# Fitting a nanobody to a DUF5655 protein

The starting design is a nanobody (VHH) that sits against a largely helical face of its target, a DUF5655 domain-containing protein from Flavobacteriaceae.

Target sequence: MKPAENYILDQPEPYKSILMHLQILIESTFPEVDLQFKWNIPFYYLEQKPFCYLNPSKKKGYVDVAFWASAHLTKYNEHLISENRKVVKSLRYYKLEDINEEILLTVLKEAHQLKGKGFYKKKD

Starting design: QLQLVESGGGLVQAGGSMRLSCAASGSISNYNMGWHRQAPGKQRELVAAIHRTFILYDDSVKGRFTISRDNTKNTVYLQMNSLKVEDTAVYYCARLGGGRDRGRYWGQGTQVTVSS

Modelled complex:
């Protein structure tokens, strides 16, 4: 079994159910994504480039979907969480019912179209 | 190398039923397995996916199609009921999330043609 699959299955609820629901949505929408295990979390690559990653925080009680294209995202910004991070933005889920598929898929599709734009935004 | 072979397609009248099978050459129990379809002139689109206890359906087939699996036979099924002409497409079985080798994890496809 792949390390990322083992990691997901070993998570306590509600994190396991959230992660598995995110997994089926992402992988079904983007059939060519590659699930790897990097920096001790599930990490999706698309065409050998970083795409998004799934980061449970059991201490804080949520699961983040974080985007490599964060600096370039424009859609649903009011739902994207930055906190004190300079670049990374995420969608955050405390329970399975928090997953809004329209918001998630819209942001994922924008991130997919932004592949190759780099991690940082160019300054004016 | 995982190989996937779809079967069960063919010609069916609208309102009819058909069951597709996807035989895998190896274990599928720990993988996201899906059915996608491609109609003429359209992009390949999700129909249904199954990963352990989680099932996802495209809204266009919800309530009419049922995805299932038999892990002892390494086989995924798609039961299609109340078929419509709009369901006409080539149906592909896939192991999802497995990476860059798209052709290695897709079957060859099986044609489903729904006639009025």
């Amino acid at each position: 079994m792949k390390p990322a699959e083992n990691y997901i299955l070993d998570q306590p609820e509600p994190y396991k159910s959230i992660l598995m629901h995110l997994q089926i949505l992402i992988e079904s929408t983007f059939p060519e994504v590659d699930l790897q295990f990097k920096w001790n979390i599930p990490f999706y690559y698309l065409e050998q480039k970083p795409f998004c990653y799934l980061n449970p925080s059991k201490k804080k009680g949520y699961v983040d979907v974080a985007f490599w294209a964060s600096a370039h995202l424009t859609k649903y910004n009011e739902h994207l969480i930055s906190e004190n991070r300079k670049v990374v933005k995420s969608l955050r889920y405390y329970k399975l019912e928090d997953i809004n598929e329209e918001i998630l898929l819209t942001v994922l599709k924008e991130a997919h179209q932004l592949k190759g734009k780099g991690f940082y935004k160019k300054k004016d | 190398q995982l190989q996937l072979v779809e079967s069960g397609g063919g010609l069916v009248q609208a309102g009819g039923s058909m069951r597709l099978s996807c035989a895998a050459s190896g274990s599928i129990s720990n993988y996201n397995m899906g059915w996608h379809r491609q109609a003429p002139g359209k992009q390949r689109e999700l129909v249904a996916a199954i990963h352990r206890t989680f099932i996802l359906y495209d809204d266009s087939v919800k309530g009419r199609f049922t995805i299932s699996r038999d892990n002892t036979k390494n086989t995924v099924y798609l039961q299609m009921n109340s078929l419509k002409v709009e369901d006409t497409a080539v149906y592909y079985c896939a192991r999802l999330g497995g990476g860059r080798d798209r052709g290695r994890y897709w079957g060859q496809g099986t044609q489903v043609t729904v006639s009025s």

Numbering runs sequentially along each chain, not by an antibody scheme. Target residues are always marked as such; all others are the binder's. CDR2 lies along the helix bearing target Met20 and Ile24, CDR1 reaches target Met1 and Glu27, and CDR3 forms backbone hydrogen bonds with target Val33 and Leu35. All structures and outcomes here are a model's predictions, plausible but untested by experiment.

Each design makes replacements in the incumbent, the best design so far.

## The CDR2 face and the CDR3 edge

Q: His51 hydrogen-bonds to target Glu5 and Gln23, and Arg102 rests against target Glu32. What follows from His51 to Ala with Arg102 to His?

A: The pair is predicted to destabilize the complex greatly, and no reliable pose emerges. Alanine's inability to make those hydrogen bonds may matter, though neither replacement is tested alone.

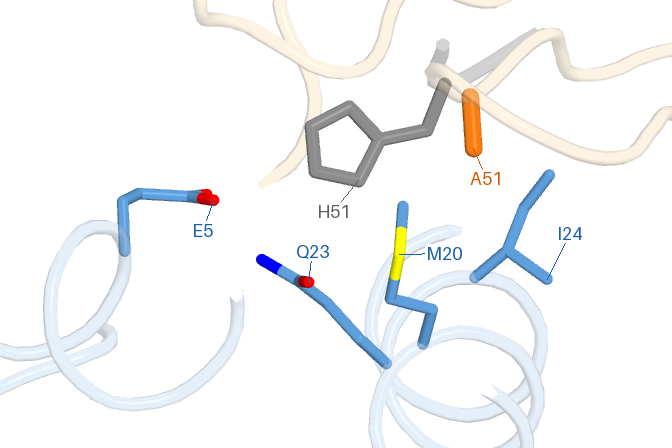
His51 to Ala on the earlier pose, with the old side chain gray, the new one orange, and target Glu5, Met20, Gln23 and Ile24 blue. Here and below, any dashes link polar atoms that lie close in one sampled model; the text counts only contacts that most of the models share.

Q: Leu56 touches target Ile24 and Leu25. How does Leu56 to Ser fare alongside His51 to Tyr?

A: It is far inferior by the score, and the binder's placement is uncertain. Tyrosine may crowd the site, while serine probably gives up nonpolar contact.

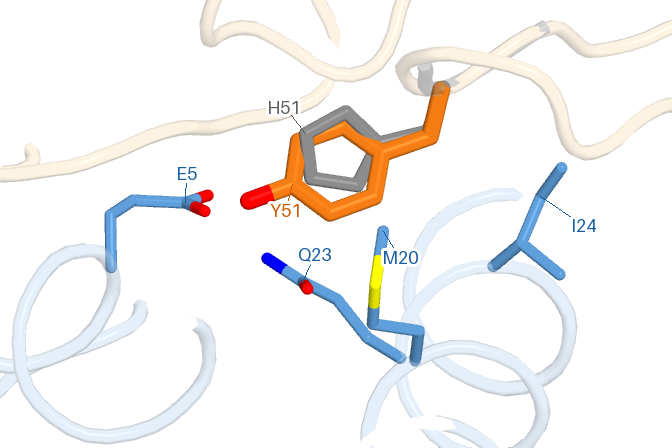
His51 to Tyr, overlaid on the earlier pose near target Glu5 and Gln23.

Q: Arg52 contacts target Leu9 and Met20; Phe54 covers target Ser17, Met20, His21 and Ile24; Gly97 bonds to the backbone of target Leu35. What about Arg52 to Ser, Phe54 to Glu and Gly97 to Tyr?

A: Strong destabilization is predicted, without a dependable pose. A charge in Phe54's largely nonpolar site is one plausible cause, and bulk at position 97 another.

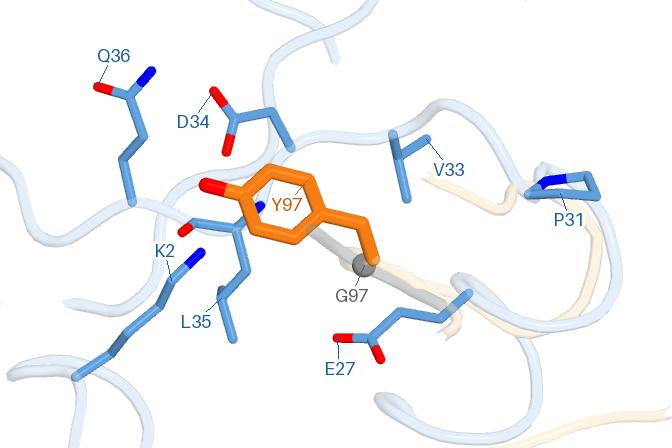
Gly97 to Tyr on the earlier pose, beside target Val33, Asp34 and Leu35.

Q: Asn32 hydrogen-bonds to target Glu27. What if Asn32 to Asp joins Arg52 to Ile and Arg102 to Leu?

A: This design is far inferior by the score and cannot be placed with confidence. Aspartate may repel target Glu27, and losing both arginines could add to the mismatch with an acidic surface.

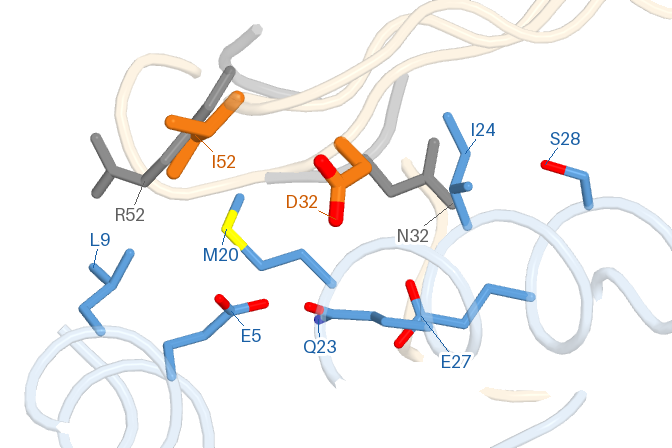
Asn32 to Asp and Arg52 to Ile on the earlier pose, with target Leu9, Met20 and Glu27.

Q: Gly98 only grazes target Lys2, Val33 and Asp34. What does Gly98 to Ser do alone?

A: The score is essentially unchanged, so the incumbent stays. Ser98 brushes target Pro31 and Val33. Gly97 gains a backbone bond to target Pro31, and Tyr105 meets target Pro31 and Glu32, without evident benefit.

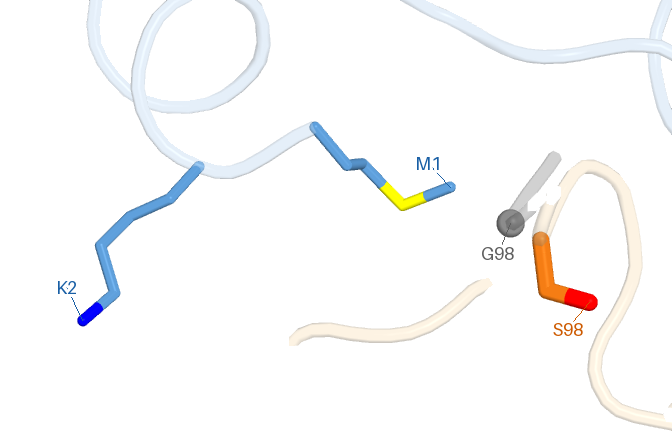
Gly98 to Ser, with target Met1 and Lys2.

Q: Leu96 touches target Glu27, Ser28 and Pro31, and Gly99 bonds to the backbone of target Val33. How do Leu96 to Lys, Gly99 to Gln and Arg102 to Ser fare?

A: Predicted stability is about level, and nothing is kept. The binder shifts, with Lys96 against target Glu27 and Gln99 against target Lys2. Arg52 gains a salt bridge to target Glu5 while Asn32 loses its bond to target Glu27, so gains and losses may cancel.

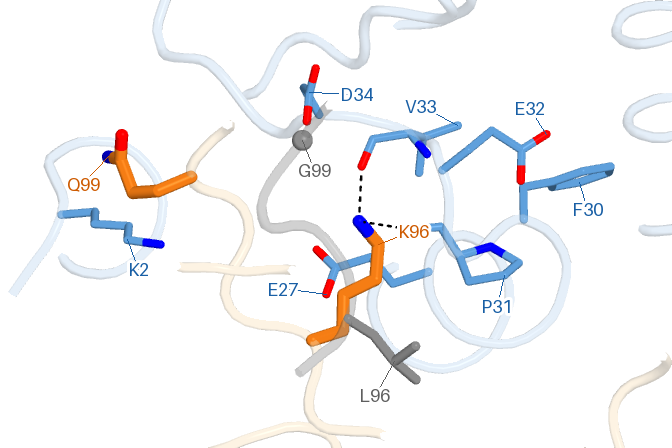
Leu96 to Lys and Gly99 to Gln, near target Lys2, Glu27 and Pro31.

Q: What happens with only His51 to Leu, at the contact with target Glu5 and Gln23?

A: It is predicted to destabilize the complex severely, leaving no trustworthy pose. In this sequence background, histidine's hydrogen bonds appear hard to spare.

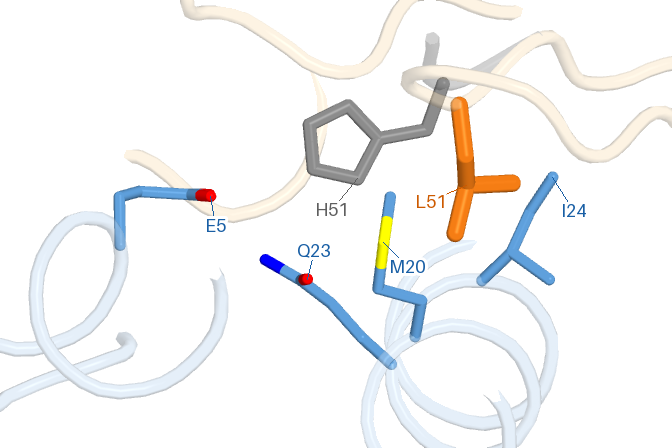
His51 to Leu on the earlier pose, among target Glu5, Met20, Gln23 and Ile24.

Q: Arg52 lies on target Leu9 and Met20, and Arg100 on target Gln48. What comes of Arg52 to Asn with Arg100 to Ser?

A: The design is superior by the score and becomes the incumbent. Asn52 still touches target Met20, while Ser100 has no lasting partner. Asn30 now reaches target Leu9, and Asn32 meets target Ile24 and bonds to target Ser28. Shorter side chains may let CDR1 settle closer, though the credit cannot be divided.

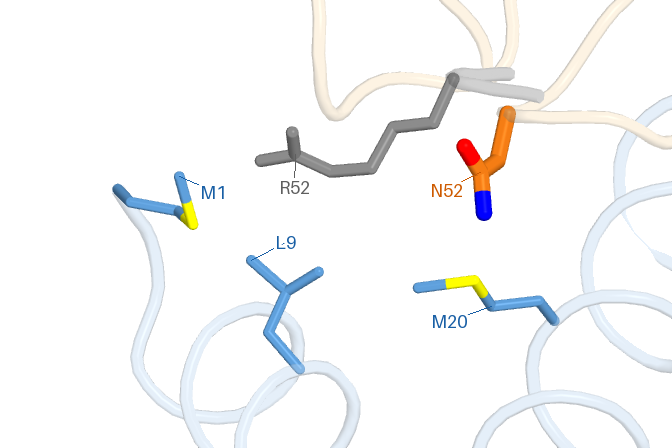
Arg52 to Asn, with target Met1, Leu9 and Met20.

## Along the target's helices

Q: Phe54 now also reaches target Leu96. Gly103 has no steady partner, and Arg104 bonds to the backbone of target Pro31 and touches target Glu32. What about Phe54 to Tyr, Gly103 to Pro and Arg104 to Pro?

A: Together they are predicted to destabilize the complex. Tyr54 bonds to target Ser17 but leaves target His21, Ile24 and Leu96, and Pro104 keeps contact without the hydrogen bond. Either loss could outweigh the new bond.

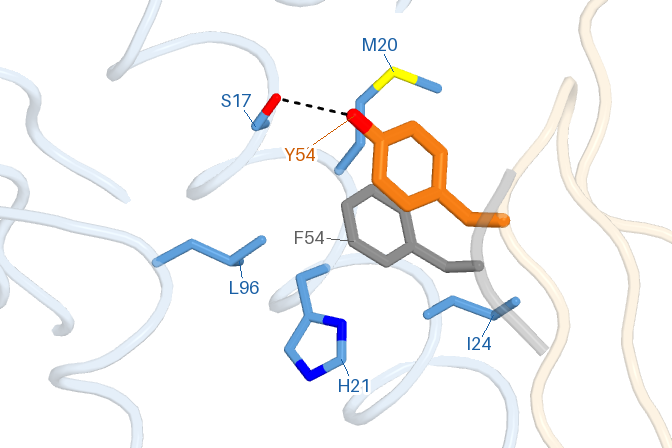
Phe54 to Tyr, among target Ser17, Met20, His21, Ile24 and Leu96.

Q: Ala49, like Phe54, sits against target Ile24. What do Ala49 to Phe and Phe54 to Glu do?

A: The result is far inferior by the score, with no convincing pose. A ring may not fit at position 49, and glutamate probably suits the nonpolar patch poorly.

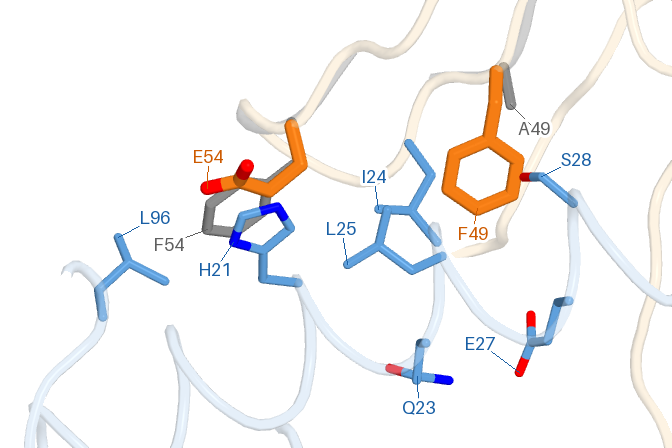
Ala49 to Phe and Phe54 to Glu on the earlier pose, near target His21, Ile24 and Leu25.

Q: Tyr31 leans on target Glu5. How does Tyr31 to Gln compare?

A: It roughly ties, and is not kept. Gln31 only skims target Met1 and Glu5, and Asn32 loses its bond to target Ser28. A new salt bridge from Arg95 to target Glu5 may help compensate.

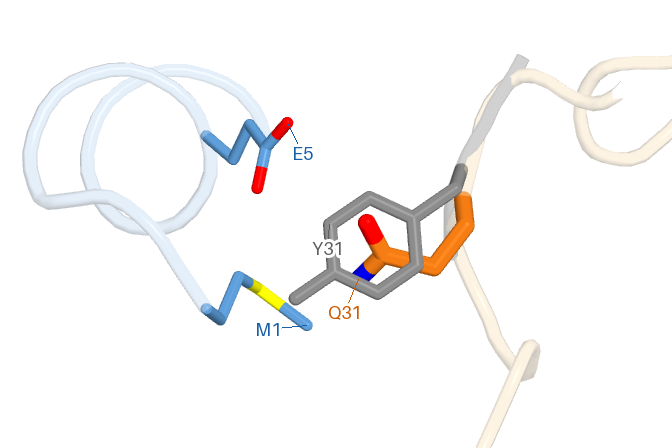
Tyr31 to Gln, beside target Met1 and Glu5.

Q: In the incumbent, His51 touches target Met20, Gln23 and Ile24, and bonds to target Gln23. What does His51 to Leu do here?

A: It is predicted to stabilize the complex and is carried forward. Leu51 touches the same residues, Asn30 gains a bond to target Asn6, and Arg95 pairs with target Glu5, although several contacts with target Ser28 go.

This replacement fared very badly before Asn52 and Ser100 arrived. With them, histidine no longer bonds to target Glu5, so its role has probably become mostly nonpolar packing, which suits leucine.

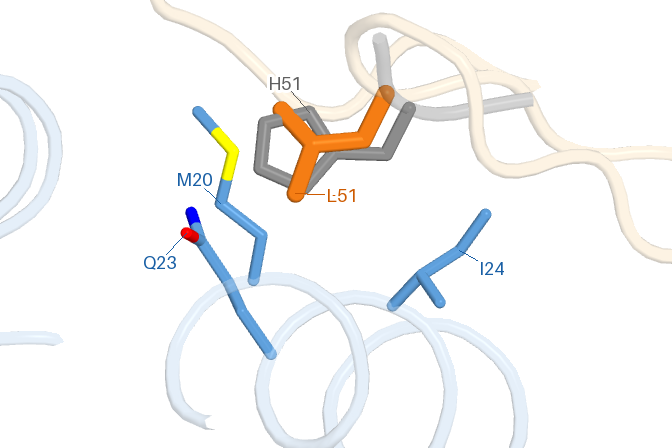
His51 to Leu, against target Met20, Gln23 and Ile24.

Q: Phe54 spans the patch around target Met20, and Ser100 grazes target Glu32. What follows from Phe54 to Thr with Ser100 to Arg?

A: Predicted stability falls sharply. Thr54 retains only target Ile24, and Arg100 finds no steady partner. Threonine is probably too small to stand in for the ring.

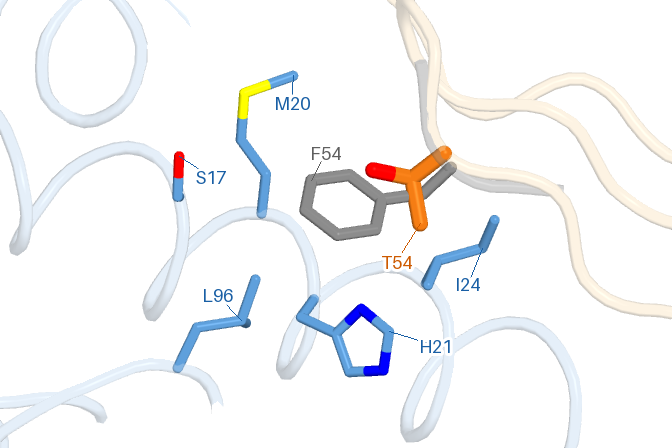
Phe54 to Thr, with target Met20, His21 and Ile24.

Q: The binder's Leu96 touches target Glu27, while Asp101 has no lasting contact. How do Leu96 to Ala and Asp101 to Gly fare with Phe54 to Tyr?

A: The design is far inferior by the score. The pose moves, and Gly97 loses its backbone bond to target Leu35. Tyr54 bonds to target Ser17 and Gly101 to target Asp34, but these apparently cannot offset that loss and thinner packing at positions 54 and 96.

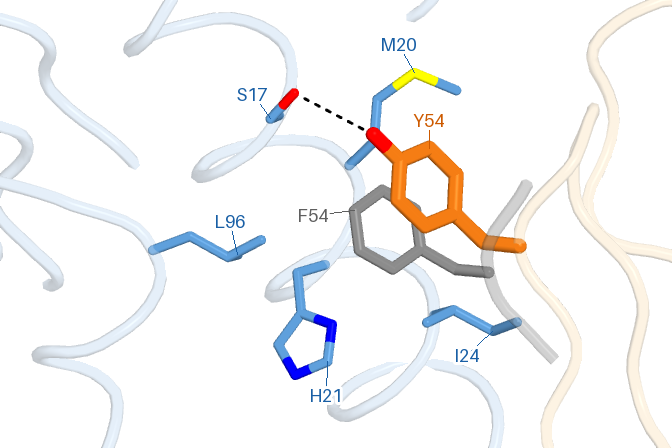
Phe54 to Tyr, near target Ser17, Met20 and Ile24.

Q: Leu56 now rests on target Leu25. What does Leu56 to Phe change?

A: Little, by the score, so leucine stays. Phe56 lies on target Ile24 and Ser28 instead, and Asn30 loses its bond to target Asn6. The position seems to tolerate a larger nonpolar group without rewarding it.

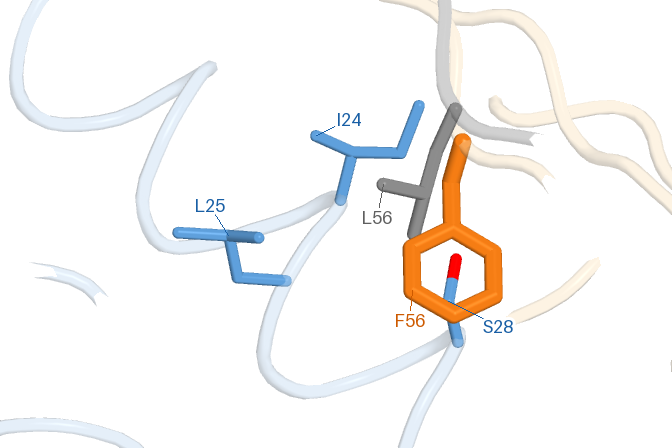
Leu56 to Phe, beside target Ile24, Leu25 and Ser28.

Q: Asn52 and Phe54 both touch target Met20, and Ser100 lies near target Glu32. What about Asn52 to Arg, Phe54 to Tyr and Ser100 to Arg?

A: They are predicted to destabilize the complex. Arg52 regains target Leu9 as Asn30 loses it, and Tyr54 again trades broad packing for a bond to target Ser17. Both exchanges may contribute.

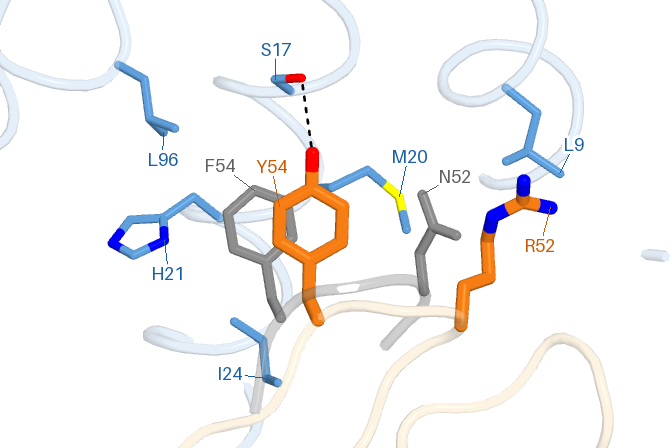
Asn52 to Arg and Phe54 to Tyr, with target Leu9, Ser17 and Met20.

Q: Asn30 bonds to target Asn6 and touches target Leu9. What if Asn30 to Leu accompanies Phe54 to Leu and Ser100 to Val?

A: A large destabilization is predicted, and the pose is unresolved. Leucine may cover the helix less well than a flat ring, but the other replacements could also be responsible.

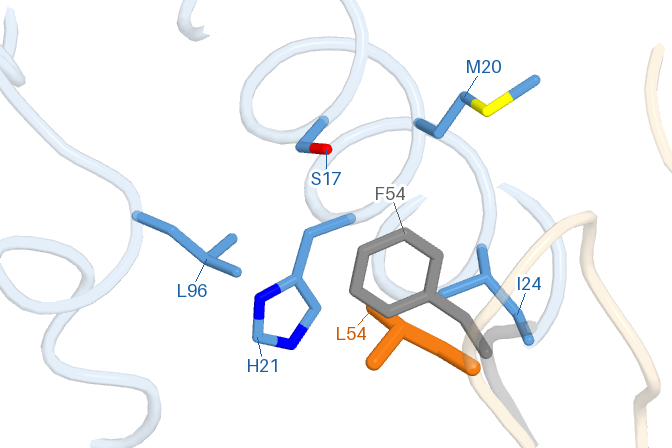
Phe54 to Leu on the earlier pose, among target Met20, His21 and Ile24.

## CDR3 and the target's strand

Q: Gly98 brushes target Val33 and Asp34, while Asp101 and Arg102 have no steady partners. How do Gly98 to Ser, Asp101 to Gly and Arg102 to Ser fare?

A: Superior by the score, this design becomes the incumbent. Ser98 bonds to target Glu5 and the backbone of target Leu35, and Gly99 moves its backbone bond from target Val33 to target Asp34. Arg95's salt bridge is lost. Gly98 to Ser alone was neutral in the starting design, so its new bonds probably depend on the surrounding replacements, perhaps through a more flexible loop.

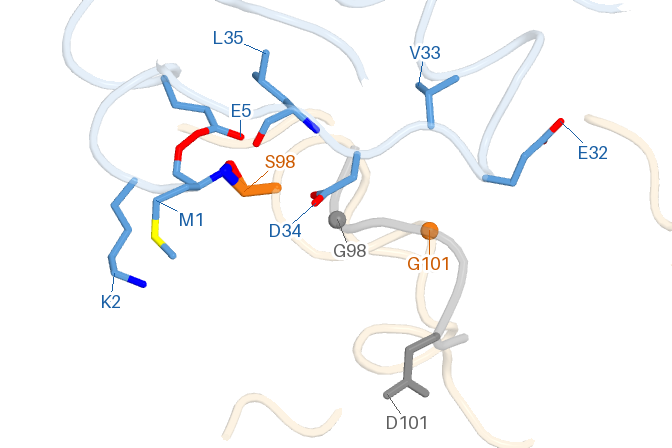
Gly98 to Ser and Asp101 to Gly, near target Glu5, Val33, Asp34 and Leu35.

Q: Leu96 touches target Glu27 and Pro31, and Gly97 and Ser98 both bond to target Leu35. What comes of Leu96 to Lys, Gly97 to Ile and Ser98 to Met?

A: The design is inferior by the score. The binder shifts and the bonds to target Leu35 disappear, leaving Met98 against target Pro3 and Glu5, and Lys96 against target Glu27. Bulkier side chains probably hold the loop off the strand.

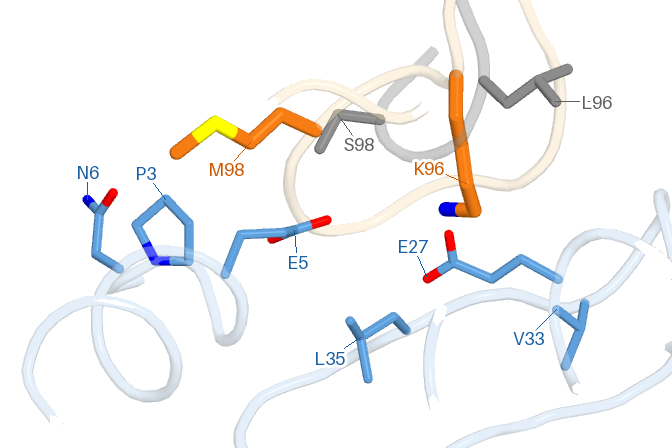
Leu96 to Lys and Ser98 to Met, with the old binder overlaid on the new pose near target Pro3, Glu5, Glu27 and Leu35.

## The whole interface

The best design overall combines His51 to Leu, Arg52 to Asn, Gly98 to Ser, Arg100 to Ser, Asp101 to Gly and Arg102 to Ser. It is far superior to the start by the score, and its interface is predicted with confidence.

Final design: QLQLVESGGGLVQAGGSMRLSCAASGSISNYNMGWHRQAPGKQRELVAAILNTFILYDDSVKGRFTISRDNTKNTVYLQMNSLKVEDTAVYYCARLGSGSGSGRYWGQGTQVTVSS

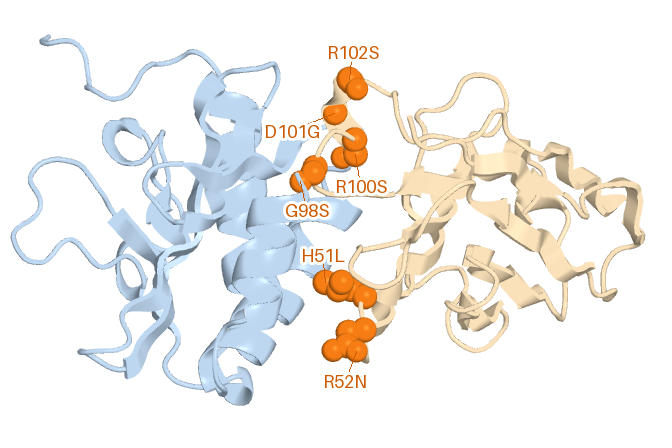
The final complex, with the target pale blue, the binder pale orange and side chains that differ from the start as orange spheres.

The predictions favor a nonpolar CDR2 face over target Met20, Ile24 and Leu25, formed by a small Ala49, Leu51, Phe54 and leucine or phenylalanine at position 56. Every design replacing Phe54 loses ground, although each also carries other replacements. Leu51 is favored only once Asn52 and Ser100 have displaced the arginines.

Around that core, they favor compact, uncharged polar residues. Asn32 bonds to target Glu27 and Ser28, while glycines and serines at positions 97 to 100 bond along target Pro31 to Leu35 and reach target Glu5.

The things to avoid, mostly inferred from combined replacements, are charge, a hydroxyl or a smaller side chain at position 54, an acid facing target Glu27, and bulk where CDR3 meets the target's strand.